A histidine on a strand of the target, a YopX protein domain-containing protein from Flavobacteriales, offers a binder both a ring to pack against and nitrogens for hydrogen bonding. The binder examined here is a nanobody.

Target sequence: MTVEDLVGSYSVQGSNQEEDNSISYHGILTLSLDENNRIIAQWIIGDQLQNGTGFYKDQILVINFNYEGEDQKIYKGVAVYRCISKDQLDGFWSEKHGNTLYLGIEYCERIDRTEFLH

Starting nanobody: DVQLVESGGGLVQPGGSLRLSCAASGFTDSILIMGWFRQAPGKEREFIGAIRVKSGKTWYAYSEKGRFTISRDNSKNTLYLQMNSLRPEDTAVYYCAAFEIDPETNRLTTYWGQGTLVTVSS

This is the structural model for those sequences.
Amino acid sequence: MTVEDLVGSYSVQGSNQEEDNSISYHGILTLSLDENNRIIAQWIIGDQLQNGTGFYKDQILVINFNYEGEDQKIYKGVAVYRCISKDQLDGFWSEKHGNTLYLGIEYCERIDRTEFLH
Amino acid sequence: DVQLVESGGGLVQPGGSLRLSCAASGFTDSILIMGWFRQAPGKEREFIGAIRVKSGKTWYAYSEKGRFTISRDNSKNTLYLQMNSLRPEDTAVYYCAAFEIDPETNRLTTYWGQGTLVTVSS
């Protein structure tokens, strides 16, 4: 599996940095490549847009992310995904202002797969 | 039931413009996001951009460099894609999508239109 295989859009189910990892948010993750084949990530979660850049090696995807909070401050963190397949990513994350005792989780499932057209 | 119908596709010369429309019916307050995707021959379906229904805030795929503009007419429940400076590489079937969070189950449901073909050819 190559980094190009990860390009696309995924539904996201996740939990915040809390002791209970019950699913508490939904969104869409879009992965693309820049001109140097670096990973560009964009999330839409609730009312927030989050952006990230990252890299892929040996089924591990790592993304540095950021977003603007409601107080208009920039929040930053890191997400790490195990790429089960090109269609399924299982991950965990931590942000600077989150509870450091716990990791958030994210389950991502590809939503834009179709047969190729000619 | 949410149904999406795209229109406005067709044949256009390089450098030309098209405006695609996506008429939505069965639209509910649980639809949070609408967006545009495309699929070129031999390629996976590609994200173009999306709009948040309530705020009207838009965002675009990283690869999109300002040639396409997304807008929405709330009174008609219609999503638009304005495409300018079209190139042969933009030839694809263009799809409208809507994303709904079911408030009881917290599951994301994606609705897709049937697609409209855009051909850019000299």

All structures and binding effects are computed, not measured. Numbering is sequential along each chain and follows no antibody scheme.

In the starting model, nanobody CDR3 meets this histidine, His26, along with target Ser11, Ile28 and Ile111. CDR2 covers target Ile44, Asp47 and Leu49, and framework residues extend the interface. All mutations are in the nanobody, and each mutant is compared with its parent sequence, the best design up to that point.

Arg52Tyr/Lys57His is predicted to diminish binding greatly. Arg52 in CDR2 forms a salt bridge with target Asp47, which neutral tyrosine cannot reproduce, while Lys57 has no steady partner. The mutant cannot be placed reliably, so its contacts are unknown.

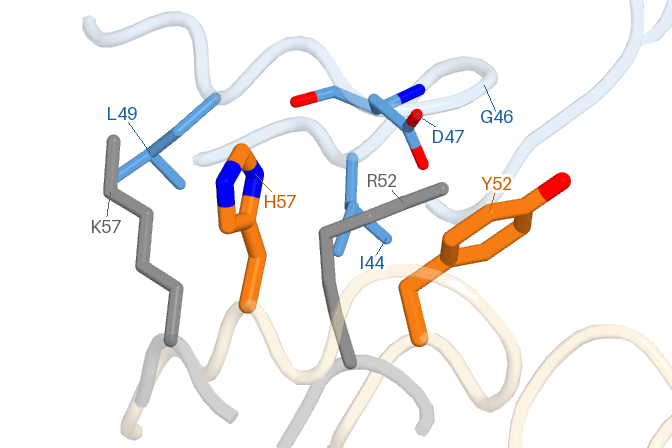
Arg52Tyr/Lys57His near target Ile44, Asp47 and Leu49, with old side chains gray, new ones orange and target residues blue. Here and below, any dashes link polar atoms that lie close in one sampled model; the text follows the consensus of the predictions, so the two can differ.

Arg52Leu/Leu108Val ranks far lower. It removes the same charge and shortens the CDR3 side chain resting on target Ser11. Without a dependable model of the complex, either loss could be responsible.

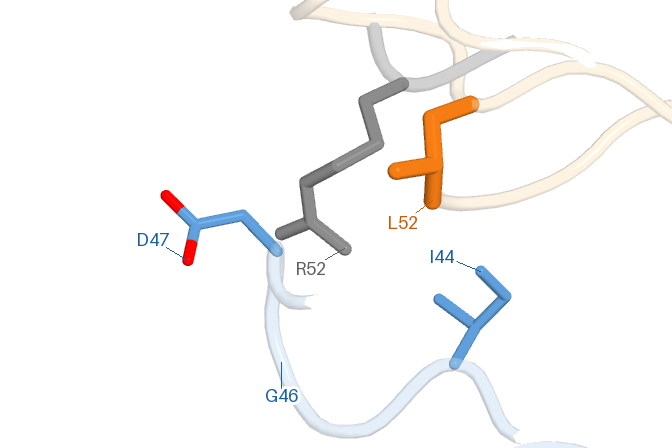
Arg52Leu beside target Ile44, Gly46 and Asp47.

Arg52His/Phe99Ser is predicted to destabilize the complex. Histidine is shorter than arginine and mostly uncharged, and serine lacks the ring that Phe99 lays against target Ile28 and Ile111. Both interactions plausibly suffer, although the new arrangement is uncertain.

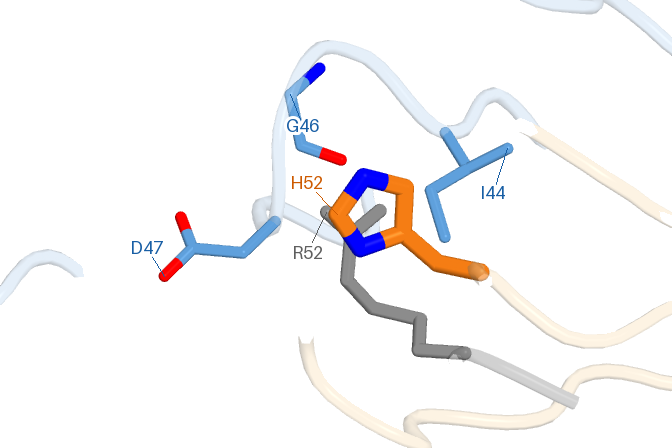
Arg52His with target Ile44, Gly46 and Asp47.

For Lys57Arg/Phe99Arg, predicted binding is sharply diminished. No clear binding mode emerges. Position 57 keeps its charge, so the likelier cause is a charged arginine replacing phenylalanine beside two nonpolar target isoleucines.

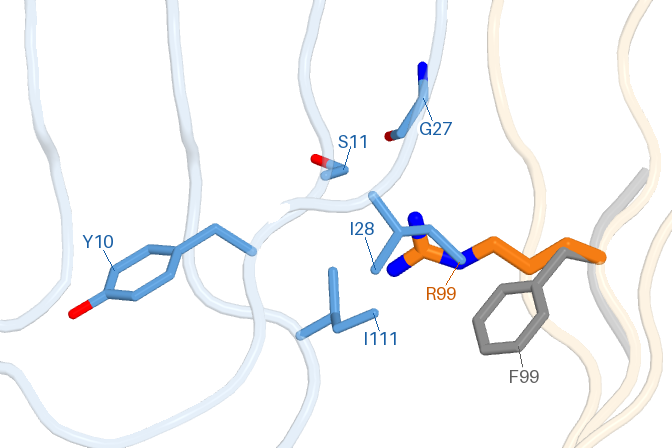
Phe99Arg overlaid on the parent's pose, near target Ser11, Ile28 and Ile111.

Asn106Gln/Arg107His ranks lower. In the parent, Asn106 makes a backbone hydrogen bond with target His26, which Arg107 only grazes. The new side chains may disturb this stretch of CDR3, but the model is too uncertain to show how.

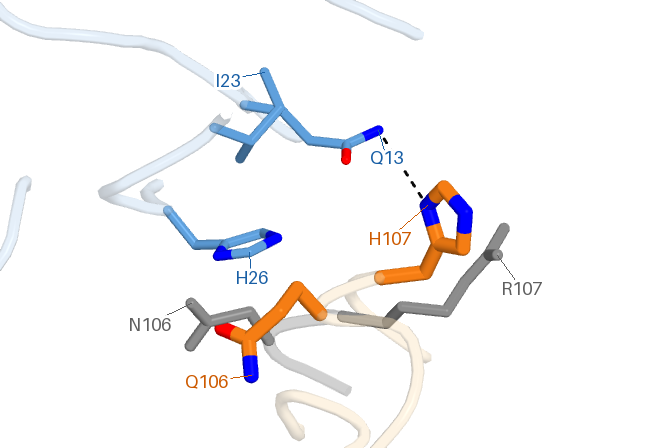
Asn106Gln/Arg107His near target Gln13, Ile23 and His26.

Trp59Val/Arg107Gln is predicted to diminish binding. The broad ring of Trp59 spans target Ile44 and Leu49, a surface that valine is probably too small to cover. The mutant's placement is unresolved, and the charge lost at 107 may also matter.

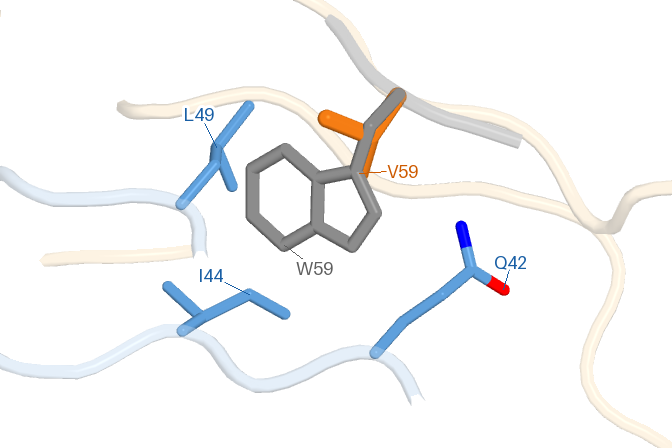
Trp59Val overlaid on the parent's pose, with target Gln42, Ile44 and Leu49.

Arg52Ile/Thr58Pro ranks below the parent sequence. Isoleucine cannot form the salt bridge to target Asp47. Thr58 has no consistent contact, but proline could distort the CDR2 backbone, and no trustworthy structure separates these effects.

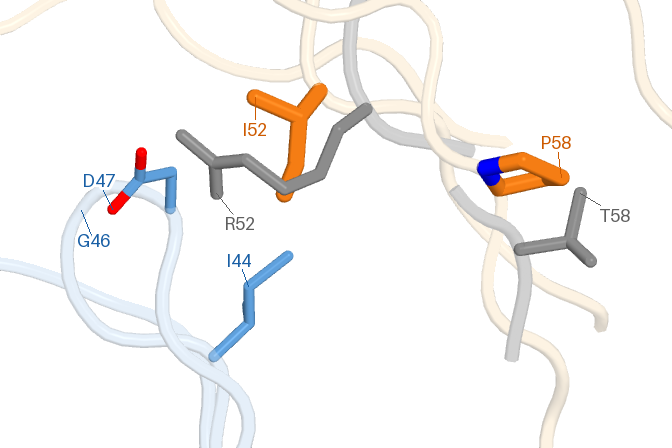
Arg52Ile/Thr58Pro beside target Ile44, Gly46 and Asp47.

Lys57Glu/Asn106Val is predicted to destabilize the complex severely. It reverses a charge in the loop facing target Asp47 and puts a branched, nonpolar residue where Asn106 bonds to target His26. Repulsion or a changed loop shape could explain the result, but the mutant's geometry is undetermined.

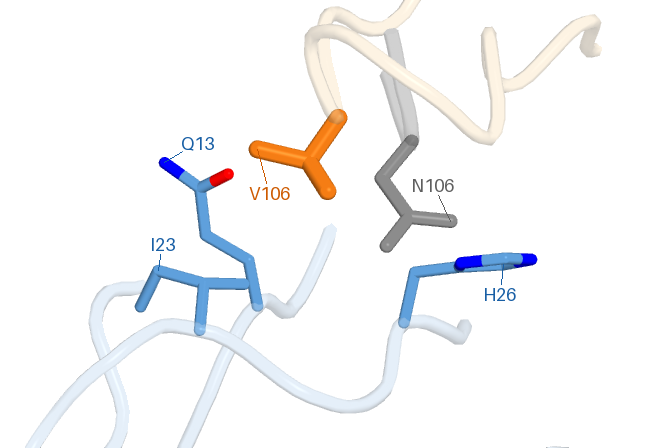
Asn106Val with target Gln13, Ile23 and His26.

Ile101Val/Arg107Lys ranks about level with the parent. Valine still rests on target His26, and position 107 trades a glancing contact with that histidine for one with target Gln13. Both mutations conserve side-chain character, which may be why they are tolerated. The starting design remains the parent sequence.

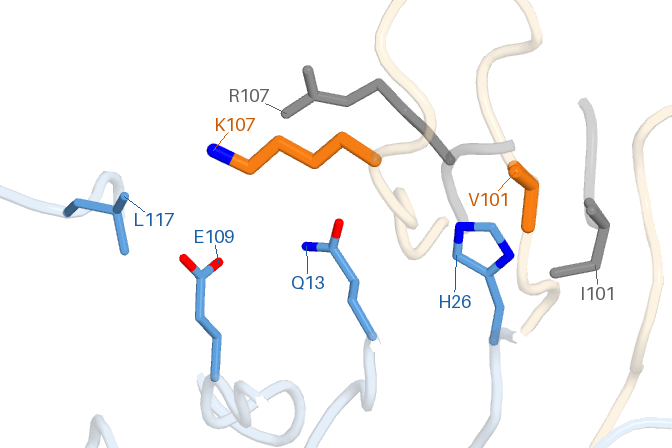
Ile101Val/Arg107Lys near target Gln13, His26 and Glu109.

With Ser55Thr/Arg107Glu, predicted binding falls steeply. Ser55 has no steady contact, Arg107 merely brushes target His26, and the mutant has no reliable placement, so contacts do not explain the drop. The charge reversal is a reasonable suspect on a target rich in acidic residues.

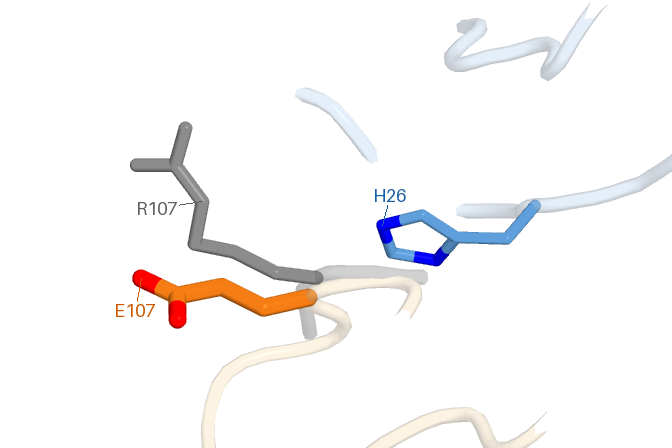
Arg107Glu overlaid on the parent's pose, beside target His26.

Trp59Phe/Phe99Tyr ranks lower. Both positions stay aromatic, but the ring that covered target Ile44 and Leu49 shrinks, and the one that met target Ile28 and Ile111 gains a hydroxyl. The modelled complex is too uncertain to apportion the cost.

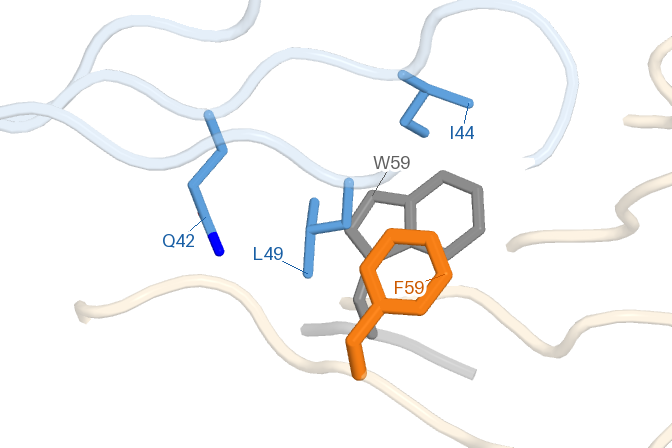
Trp59Phe with target Gln42, Ile44 and Leu49.

Ser55Thr/Leu108Met is predicted to boost binding. Unlike serine, Thr55 lies against target Asp47 and hydrogen-bonds to it. Where leucine met only target Ser11, the longer, flexible Met108 also reaches target His26 and Gly27. Elsewhere, nanobody Ile33 gains contact with target Ile28, and Arg52 with target Gly46. Either mutation could supply the benefit, and the pair is carried forward as the new parent sequence.

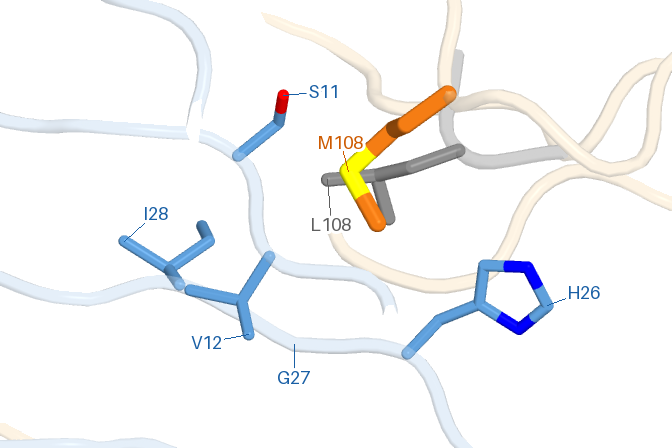
Leu108Met near target Ser11, His26, Gly27 and Ile28.

Leu32Pro/Phe99Tyr ranks far below this parent. Leu32 only skims target His26, but proline may reshape CDR1, while tyrosine again brings a polar group to the position facing target Ile28 and Ile111. The resulting contacts cannot be assigned with confidence.

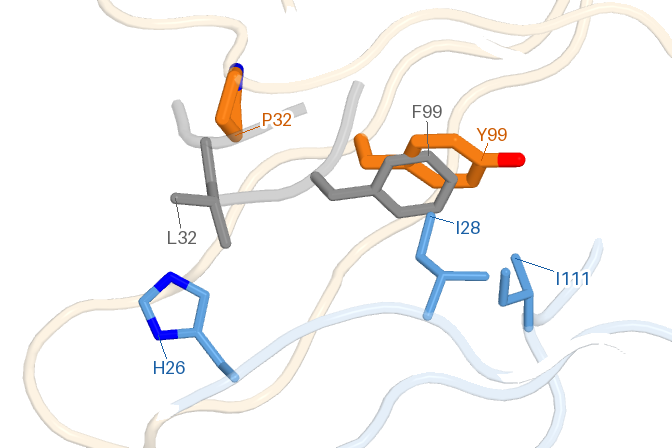
Leu32Pro/Phe99Tyr with target His26, Ile28 and Ile111.

Arg52Val/Ile101Val is predicted to stabilize the complex. Arg52 lies against target Gly46 in the parent, whereas Val52 rests on target Asp47. Val101 stays on target His26, against which nanobody Asn106 now also packs. Some contacts are lost: Ile33 leaves target Ile28, and target Asp47 loses both its hydrogen bond from Thr55 and its contact with Trp59.

Because Ile101Val appeared earlier in a neutral mutant, Val52 is the likelier source of the gain, although it is never tested alone. Tyrosine, leucine, histidine and isoleucine at 52 all occurred in lower-ranking mutants, but with other partner mutations and an earlier parent. Valine's compact size, the changed context or both may account for the difference. Both valines join the parent sequence.

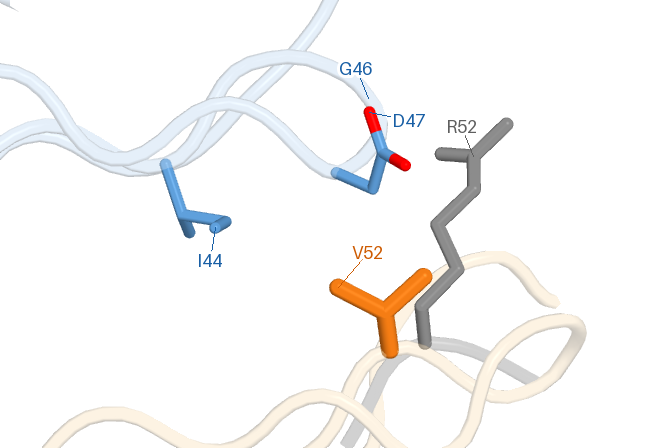
Arg52Val beside target Ile44, Gly46 and Asp47.

Leu32Glu/Val53Leu ranks higher. Leu32 has no steady contact in the parent, but Glu32 packs against target His26 and hydrogen-bonds to it, a natural pairing of carboxylate and imidazole. Position 53 has no consistent partner before or after, which suggests that glutamate contributes more. Nanobody Ile33 regains target Ile28, and Thr105 adds a backbone hydrogen bond with target Gln13. Asn106 gains contact with target Tyr25 while losing its backbone bond to the histidine. The parent sequence takes on both mutations.

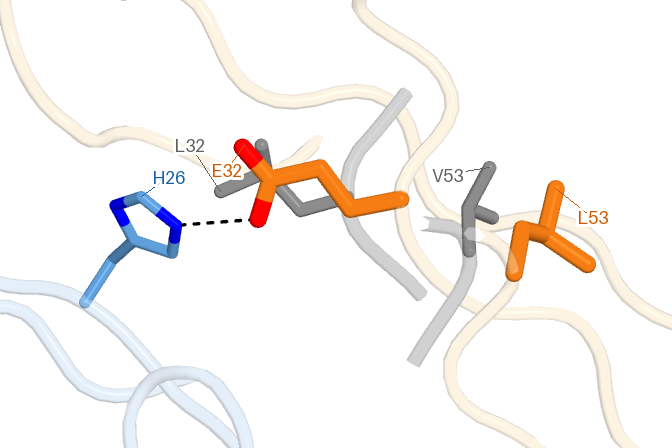
Leu32Glu/Val53Leu with target His26.

Phe99Tyr/Val101Thr is predicted to diminish binding greatly. Tyr99 still meets target Ile28 and Ile111, and Thr101 still meets target His26, but each brings a hydroxyl that may be costly to bury. Farther away, nanobody Arg45, Asn106 and Arg107 lose their packing with target Asp112, Tyr25 and Gln13, respectively. Every mutant containing Tyr99 has ranked lower, though always with a second mutation.

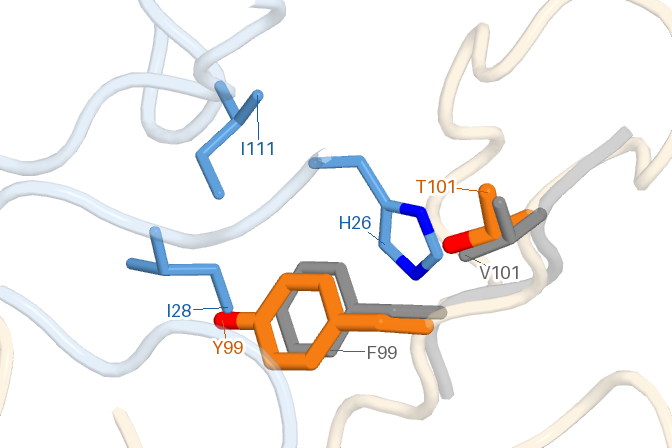
Phe99Tyr/Val101Thr near target His26, Ile28 and Ile111.

Ile33Leu/Asn106Asp ranks much lower. Leu33 keeps the contact with target Ile28, and Asp106, like asparagine, lies against target Ile23, Tyr25 and His26 and hydrogen-bonds to the histidine. The contacts therefore leave the result unexplained. A partly buried negative charge or a subtly poorer leucine fit may be responsible.

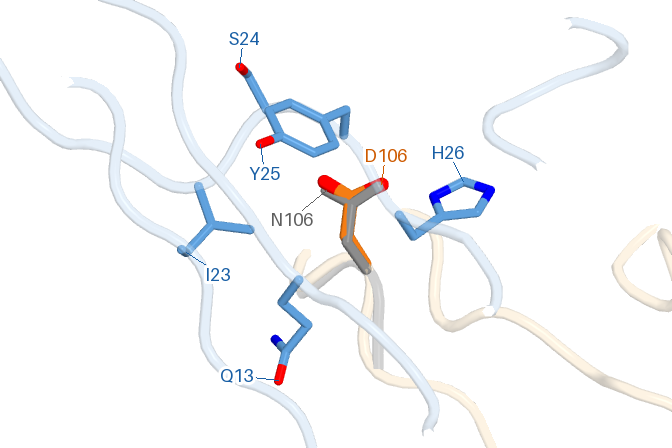
Asn106Asp beside target Ile23, Tyr25 and His26.

The best design overall is Leu32Glu/Arg52Val/Val53Leu/Ser55Thr/Ile101Val/Leu108Met. It ranks far higher than the starting nanobody, and its interface is predicted with confidence.

Final nanobody: DVQLVESGGGLVQPGGSLRLSCAASGFTDSIEIMGWFRQAPGKEREFIGAIVLKTGKTWYAYSEKGRFTISRDNSKNTLYLQMNSLRPEDTAVYYCAAFEVDPETNRMTTYWGQGTLVTVSS

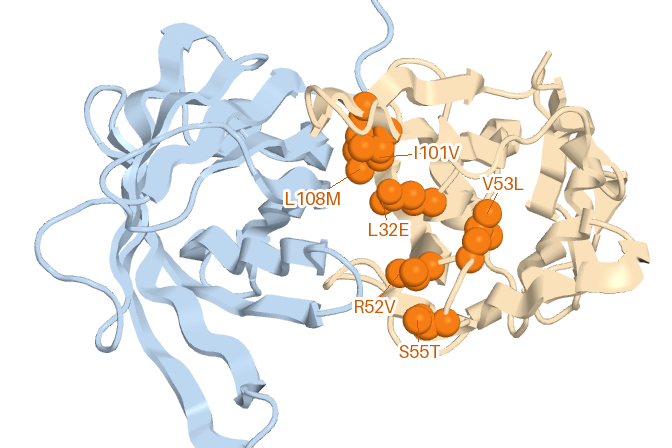
The final complex, with the target pale blue, the nanobody pale orange and side chains that differ from the start as orange spheres.

The predictions favor a binder that surrounds target His26 with mixed chemistry: hydrogen-bonding partners at Glu32 and Asn106, and a small hydrophobic residue at 101. Nonpolar packing carries much of the rest. Phe99 covers target Ile28 and Ile111, with Ile33 and a flexible Met108 also meeting the former, while Trp59 spans target Ile44 and Leu49. Against target Asp47, compact Val52 and Thr55 serve without the original salt bridge. Position 107 appears to suit a positive charge, and Arg107 pairs with target Glu109 in the final model. Framework residues Phe37, Glu44, Arg45, Phe47, Tyr60 and Tyr62 also make contact, but their preferences are untested.

Because the mutations come in pairs, the cautions are inferences. The predictions disfavor polar or charged replacements for Phe99, smaller side chains at 59, acidic residues at 57, 106 or 107, and proline at 32 or 58.